The starting design was a 70-residue minibinder with three helices, set against a largely helical surface of a bacterial DUF6817 domain-containing protein.

Target sequence: MEARPILSAASGPLTTLLHHLGAAGVTHSGRTLLEHLAGTAALLRQWGCSEHVAAAGMYHSIYGTNAFSFACQSPQLREEIVAAIGREAEHLVYLFAISHRPSAWLTAFHEGSVVSRLDGSRHPVTGEQLRELIAIECANLVEQGAVAGFVEALLKLPASHRQALISAEVHEGIIQLTEERTK

Starting design: SDEDLSPEERAERRRQQYEQVGLLLRSFIAAAEQGDPERVERLERLLLRAAEGDEALRALIREAVAEIKQ

The binder's first helix made the broadest contact, laying V21, L23, L24, L25 and I29 against nonpolar target side chains. Its second helix rested near target F68 and the stretch from L77 to A84, and its third ran along the target helix bearing P13, L14, L17 and H20. All structures were computed, and each effect on binding was a judgment from a model's view of the interface, not a measurement.

## Step 1: position 23

Changing L to E at position 23, in the binder's first helix, was computed to be strongly unfavorable. The leucine had sat against target L37, M58, Y59 and I62, and with glutamate the model could not place the binder reliably. Burying a carboxylate among such side chains probably cost hydration with little in return. The starting design remained the running best.

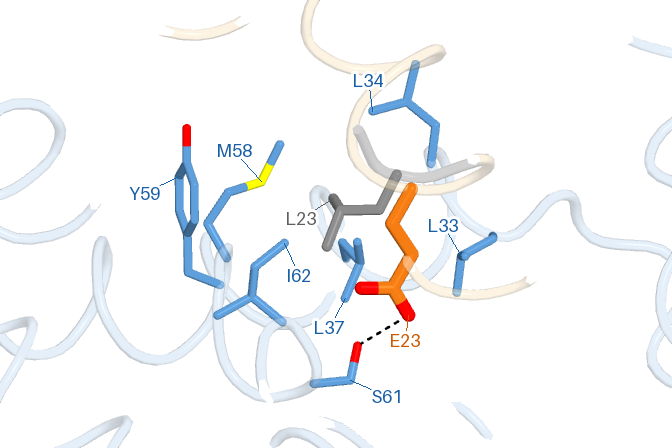
L to E at position 23 near target L37, M58, Y59 and I62, with the old side chain in gray, the new one in orange and target residues in blue. These views use one predicted model apiece and draw its polar contacts as dashes; the description keeps to bonds found in a majority of the models.

## Step 2: position 63

With E to Y at position 63, in the third helix, predicted affinity fell sharply. The glutamate had rested against target P13, whereas the variant had no dependable bound structure. Aromatic rings often stack well on proline, so that contact did not explain the loss. The edit was dropped.

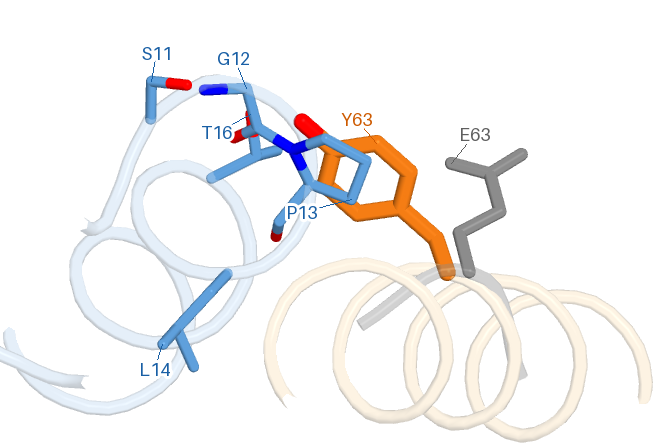
E to Y at position 63, overlaid on the earlier design's pose, near target G12, P13 and L14.

## Step 3: positions 18 and 23

Y to H at position 18 and L to Q at position 23, both in the first helix, had a negative predicted effect. Histidine kept the tyrosine's contacts with target H20, L21 and A24 but lost its hydrogen bond to H20. Glutamine still lay against target L37, Y59 and I62 and formed a hydrogen bond to the M58 backbone. The missing bond or a polar amide in nonpolar surroundings could each have been responsible, and neither edit was kept.

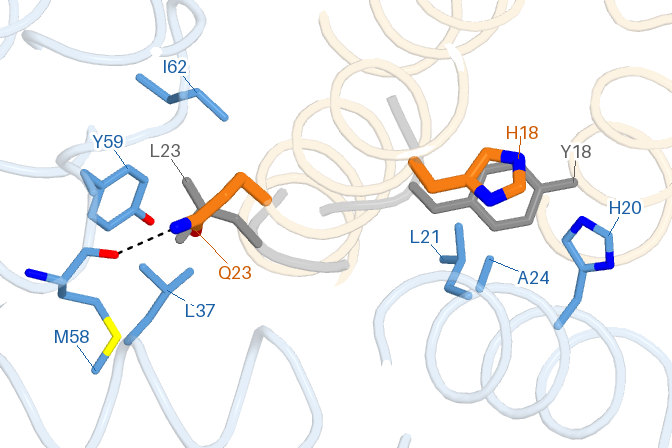
Y to H at position 18 and L to Q at position 23, with target H20, L21, A24, L37, M58, Y59 and I62.

## Step 4: position 25

The predicted effect of L to A at position 25 was strongly negative. This first-helix leucine had nestled against target L14 and L17, and without it the binder's placement became uncertain. A methyl group presumably could not fill the same space in this leucine cluster, and L25 was retained.

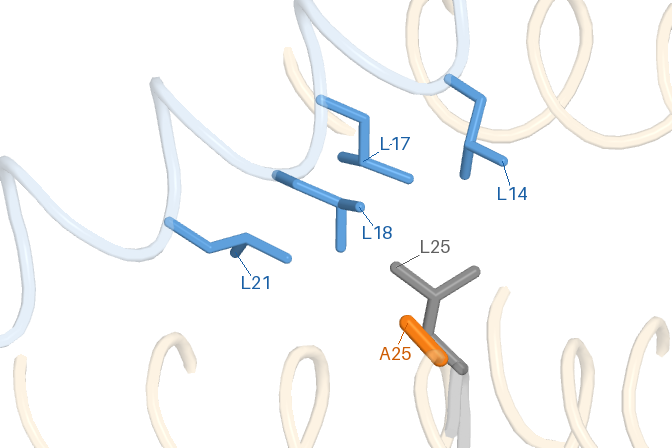
L to A at position 25, facing target L14, L17, L18 and L21.

## Step 5: positions 43 and 64

Combining L to W at position 43 with A to E at position 64 was computed to be highly unfavorable. L43, in the second helix, had only grazed target A84, while A64, in the third, had fitted against target L14 and L17. No trustworthy complex emerged. A larger, charged residue facing those leucines was a plausible cause, although tryptophan's bulk could also have contributed. Both edits were discarded.

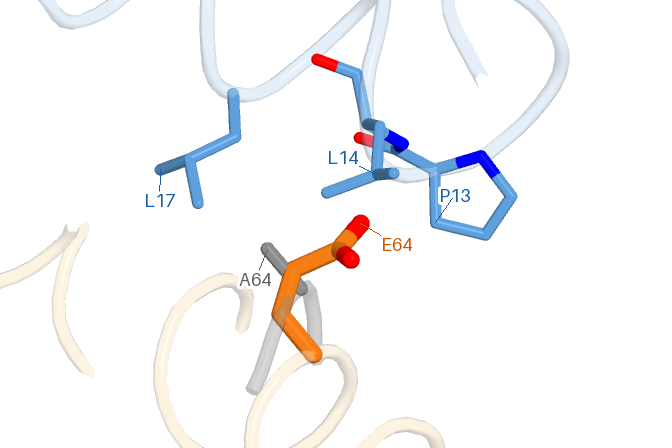
A to E at position 64, beside target P13, L14 and L17.

## Step 6: positions 20 and 29

Q to F at position 20 with I to V at position 29, both in the first helix, left predicted affinity about the same. Glutamine had touched target I62 and F68 and hydrogen-bonded to the I62 backbone; phenylalanine lay against L37, Y59, I62 and T65 instead. The shorter valine kept target I6 but no longer reached L7 or L14. Gains at one site may have offset losses at the other, and the running best was unchanged.

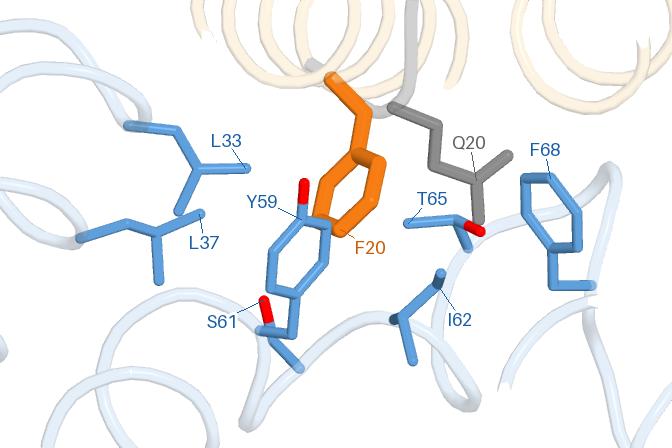
Q to F at position 20, among target L37, Y59, I62, T65 and F68.

## Step 7: positions 32 and 43

Predicted affinity fell steeply on changing A to R at position 32 and L to I at position 43. Both original residues had been marginal, binder A32 skimming target I6 and binder L43 skimming A84, yet the variant could not be docked with confidence. Such light contacts did not account for the result. Arginine may have lacked room, or the β-branched isoleucine may have suited its helix poorly. Neither was carried forward.

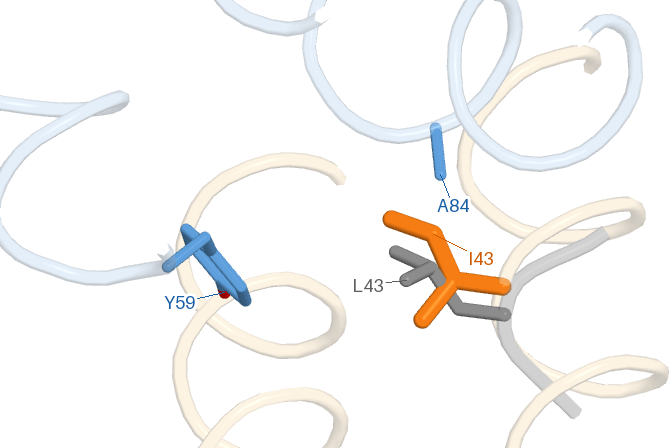
L to I at position 43, near target Y59 and A84.

## Step 8: positions 22 and 23

G to R at position 22, together with L to A at position 23, had a large negative predicted effect. Binder G22 had lain just within reach of target L21 and L34, next to the well-packed binder L23. The model settled on no reliable arrangement. Alanine probably left the patch around target M58 and Y59 underfilled, and arginine may have crowded the neighboring leucines. The pair was set aside.

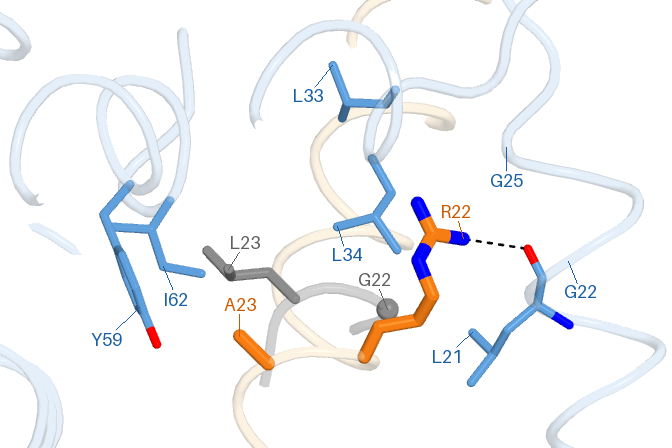
G to R at position 22 and L to A at position 23, near target L21, L33, L34, Y59 and I62.

## Step 9: positions 39 and 60

R to Q at position 39 and L to V at position 60 were jointly computed to be very unfavorable. R39, in the second helix, had hydrogen-bonded to the target A84 backbone, and L60, in the third, had covered target T16, L17 and H20. The variant's binding mode was unresolved. Both replacements were shorter, so lost reach at either site was a possible explanation. The starting design stayed in place.

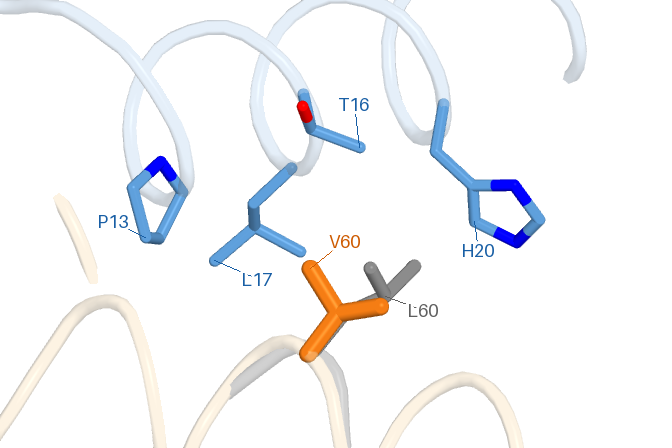
L to V at position 60, superimposed on the earlier design's pose, with target P13, T16, L17 and H20.

## Step 10: position 20

On changing Q to L at position 20, predicted affinity rose. Leucine gave up the hydrogen bond to the target I62 backbone but kept contact with I62 and F68 and added T65. Nearby, binder E19 gained a hydrogen bond to the target L33 backbone, and binder L23 exchanged target L37 for L34. A nonpolar side chain seemed to suit this site, consistent with the tolerance of phenylalanine in step 6. This variant became the running best.

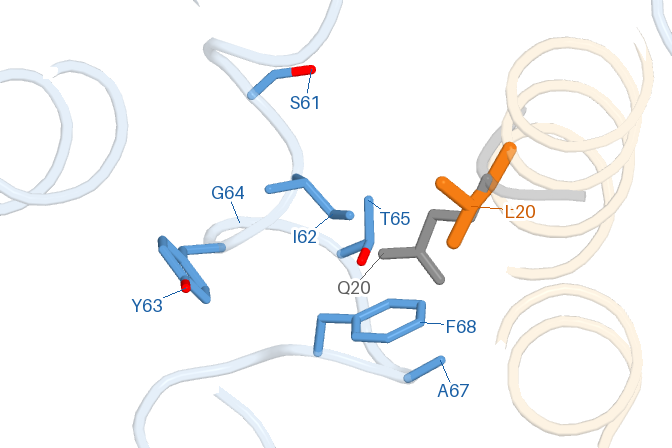
Q to L at position 20, beside target I62, T65 and F68.

## Step 11: positions 19 and 42

The predicted effect of E to Q at position 19 with R to A at position 42 was positive. Glutamine preserved the contacts with target T32 and L33, including the backbone hydrogen bond, and added a bond to the G25 backbone. Alanine touched both target A83 and A84, where arginine had touched only A83, and binder L46 regained contact with target E80. An amide can donate hydrogen bonds that a carboxylate cannot, and a small residue may have let the second helix settle closer. The contributions could not be separated, and both edits joined the running best.

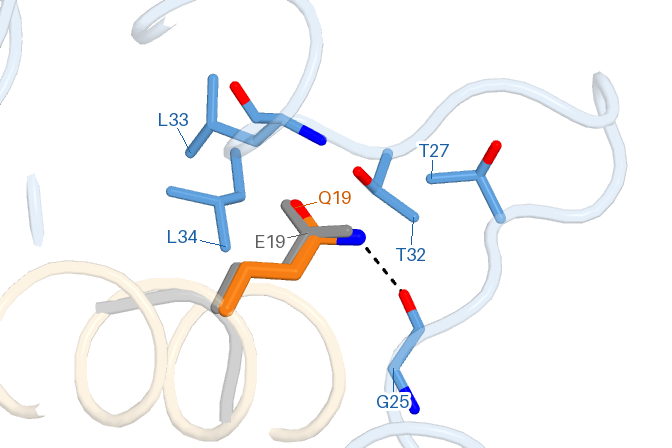
E to Q at position 19, near target G25, T32 and L33.

## Step 12: positions 23 and 60

Pairing L to Y at position 23 with L to V at position 60 made predicted affinity fall substantially. Tyrosine kept target L34, M58 and Y59, added L37 and hydrogen-bonded to the M58 backbone. Valine touched target T16 and L17 in place of H20. Elsewhere, binder L20, I29 and E67 lost side-chain packing with target I62, L14 and P13, respectively. The larger ring may have shifted the binder, but V60 had also been present in step 9 and remained equally suspect. Both leucines were retained.

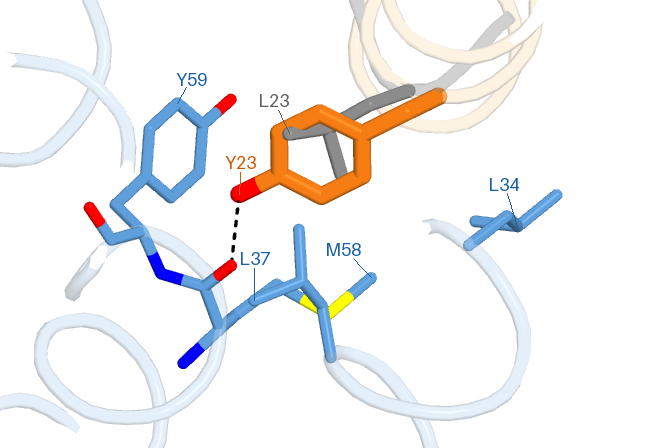
L to Y at position 23, among target L34, L37, M58 and Y59.

## Step 13: position 13

R to K at position 13, in the first helix, was computed to be roughly neutral. Arginine had leaned on target N66, which lysine scarcely reached. This loop contact appeared to matter little when the positive charge was preserved, and the edit was not adopted.

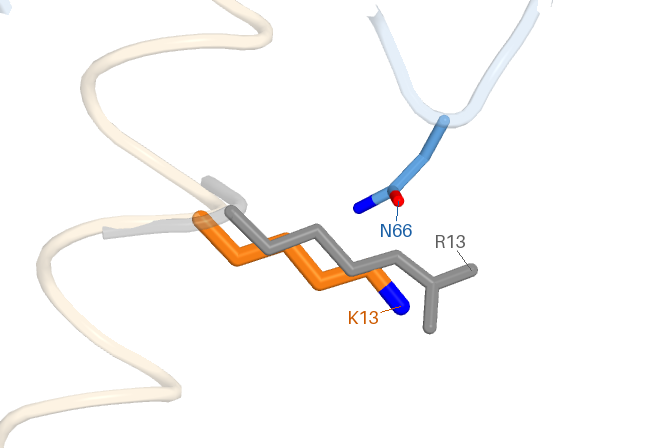
R to K at position 13, next to target N66.

## Step 14: positions 15 and 57

Predicted affinity held about steady with R to Q at position 15 and L to Q at position 57. Binder R15 had only brushed target A24 and V26, and binder L57 had been similarly loose near L17, H20 and L21. The glutamines met target T27 and H20, respectively, while binder L46 and E67 lost packing on target E80 and P13. These peripheral sites seemed to tolerate an amide without net benefit, so the running best stood.

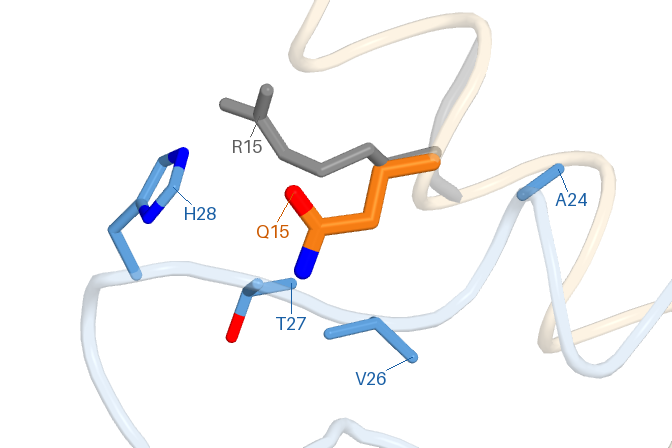
R to Q at position 15, near target A24, V26, T27 and H28.

## Step 15: positions 22 and 43

G to S at position 22 with L to F at position 43 was computed to be favorable. Serine, like glycine, made only glancing contact with target L21 and L34. Leucine had by then come to rest on target A84, and phenylalanine extended that contact to Y59 and I85, although binder L20 lost target I62 and binder L24 lost Y59. The ring plausibly filled a nonpolar recess, while serine may have steadied the first helix. Neither edit was tested alone, and both were kept.

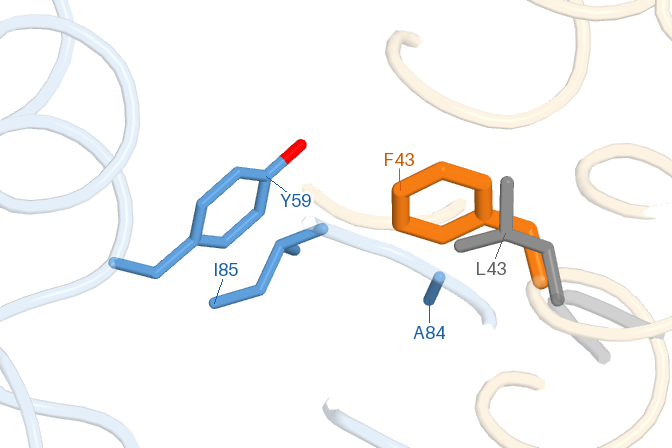
L to F at position 43, against target Y59, A84 and I85.

## The resulting design

The step 15 variant was the overall best, with a confidently modelled interface and a predicted affinity far above that of the start. It carried Q19, L20, S22, A42 and F43.

Final design: SDEDLSPEERAERRRQQYQLVSLLLRSFIAAAEQGDPERVEAFERLLLRAAEGDEALRALIREAVAEIKQ

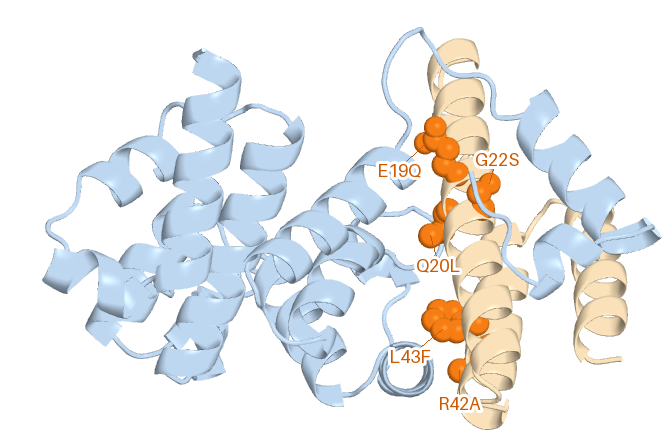
The whole final complex, with the target in pale blue, the binder in pale orange and side chains that differ from the start as orange spheres.

## What the predictions favored

The predictions favored a nonpolar core on the binder's first helix: leucine at position 20 against target T65 and F68, at 23 against L34, M58 and Y59, and at 25 against L14 and L17. Single edits supported each choice. Every variant replacing L23 fared worse, though only glutamate was tried alone.

Paired edits supported neutral glutamine at binder position 19 with small alanine at 42, facing target A83 and A84. They also supported serine at 22 with phenylalanine at 43, which reached target Y59 and I85; variants with tryptophan or isoleucine at 43 did poorly. More tentatively, the predictions favored keeping binder Y18 and R39 for their hydrogen bonds, L60 near target H20, and a small A64 against L14 and L17.

The changes to avoid were charge at position 23, truncation at 25 and tyrosine at 63, with weaker evidence against valine at 60 and large charged residues at 22, 32 and 64. Extra contacts or hydrogen bonds did not by themselves raise predicted affinity, and the target appeared to prefer nonpolar side chains sized to the space available.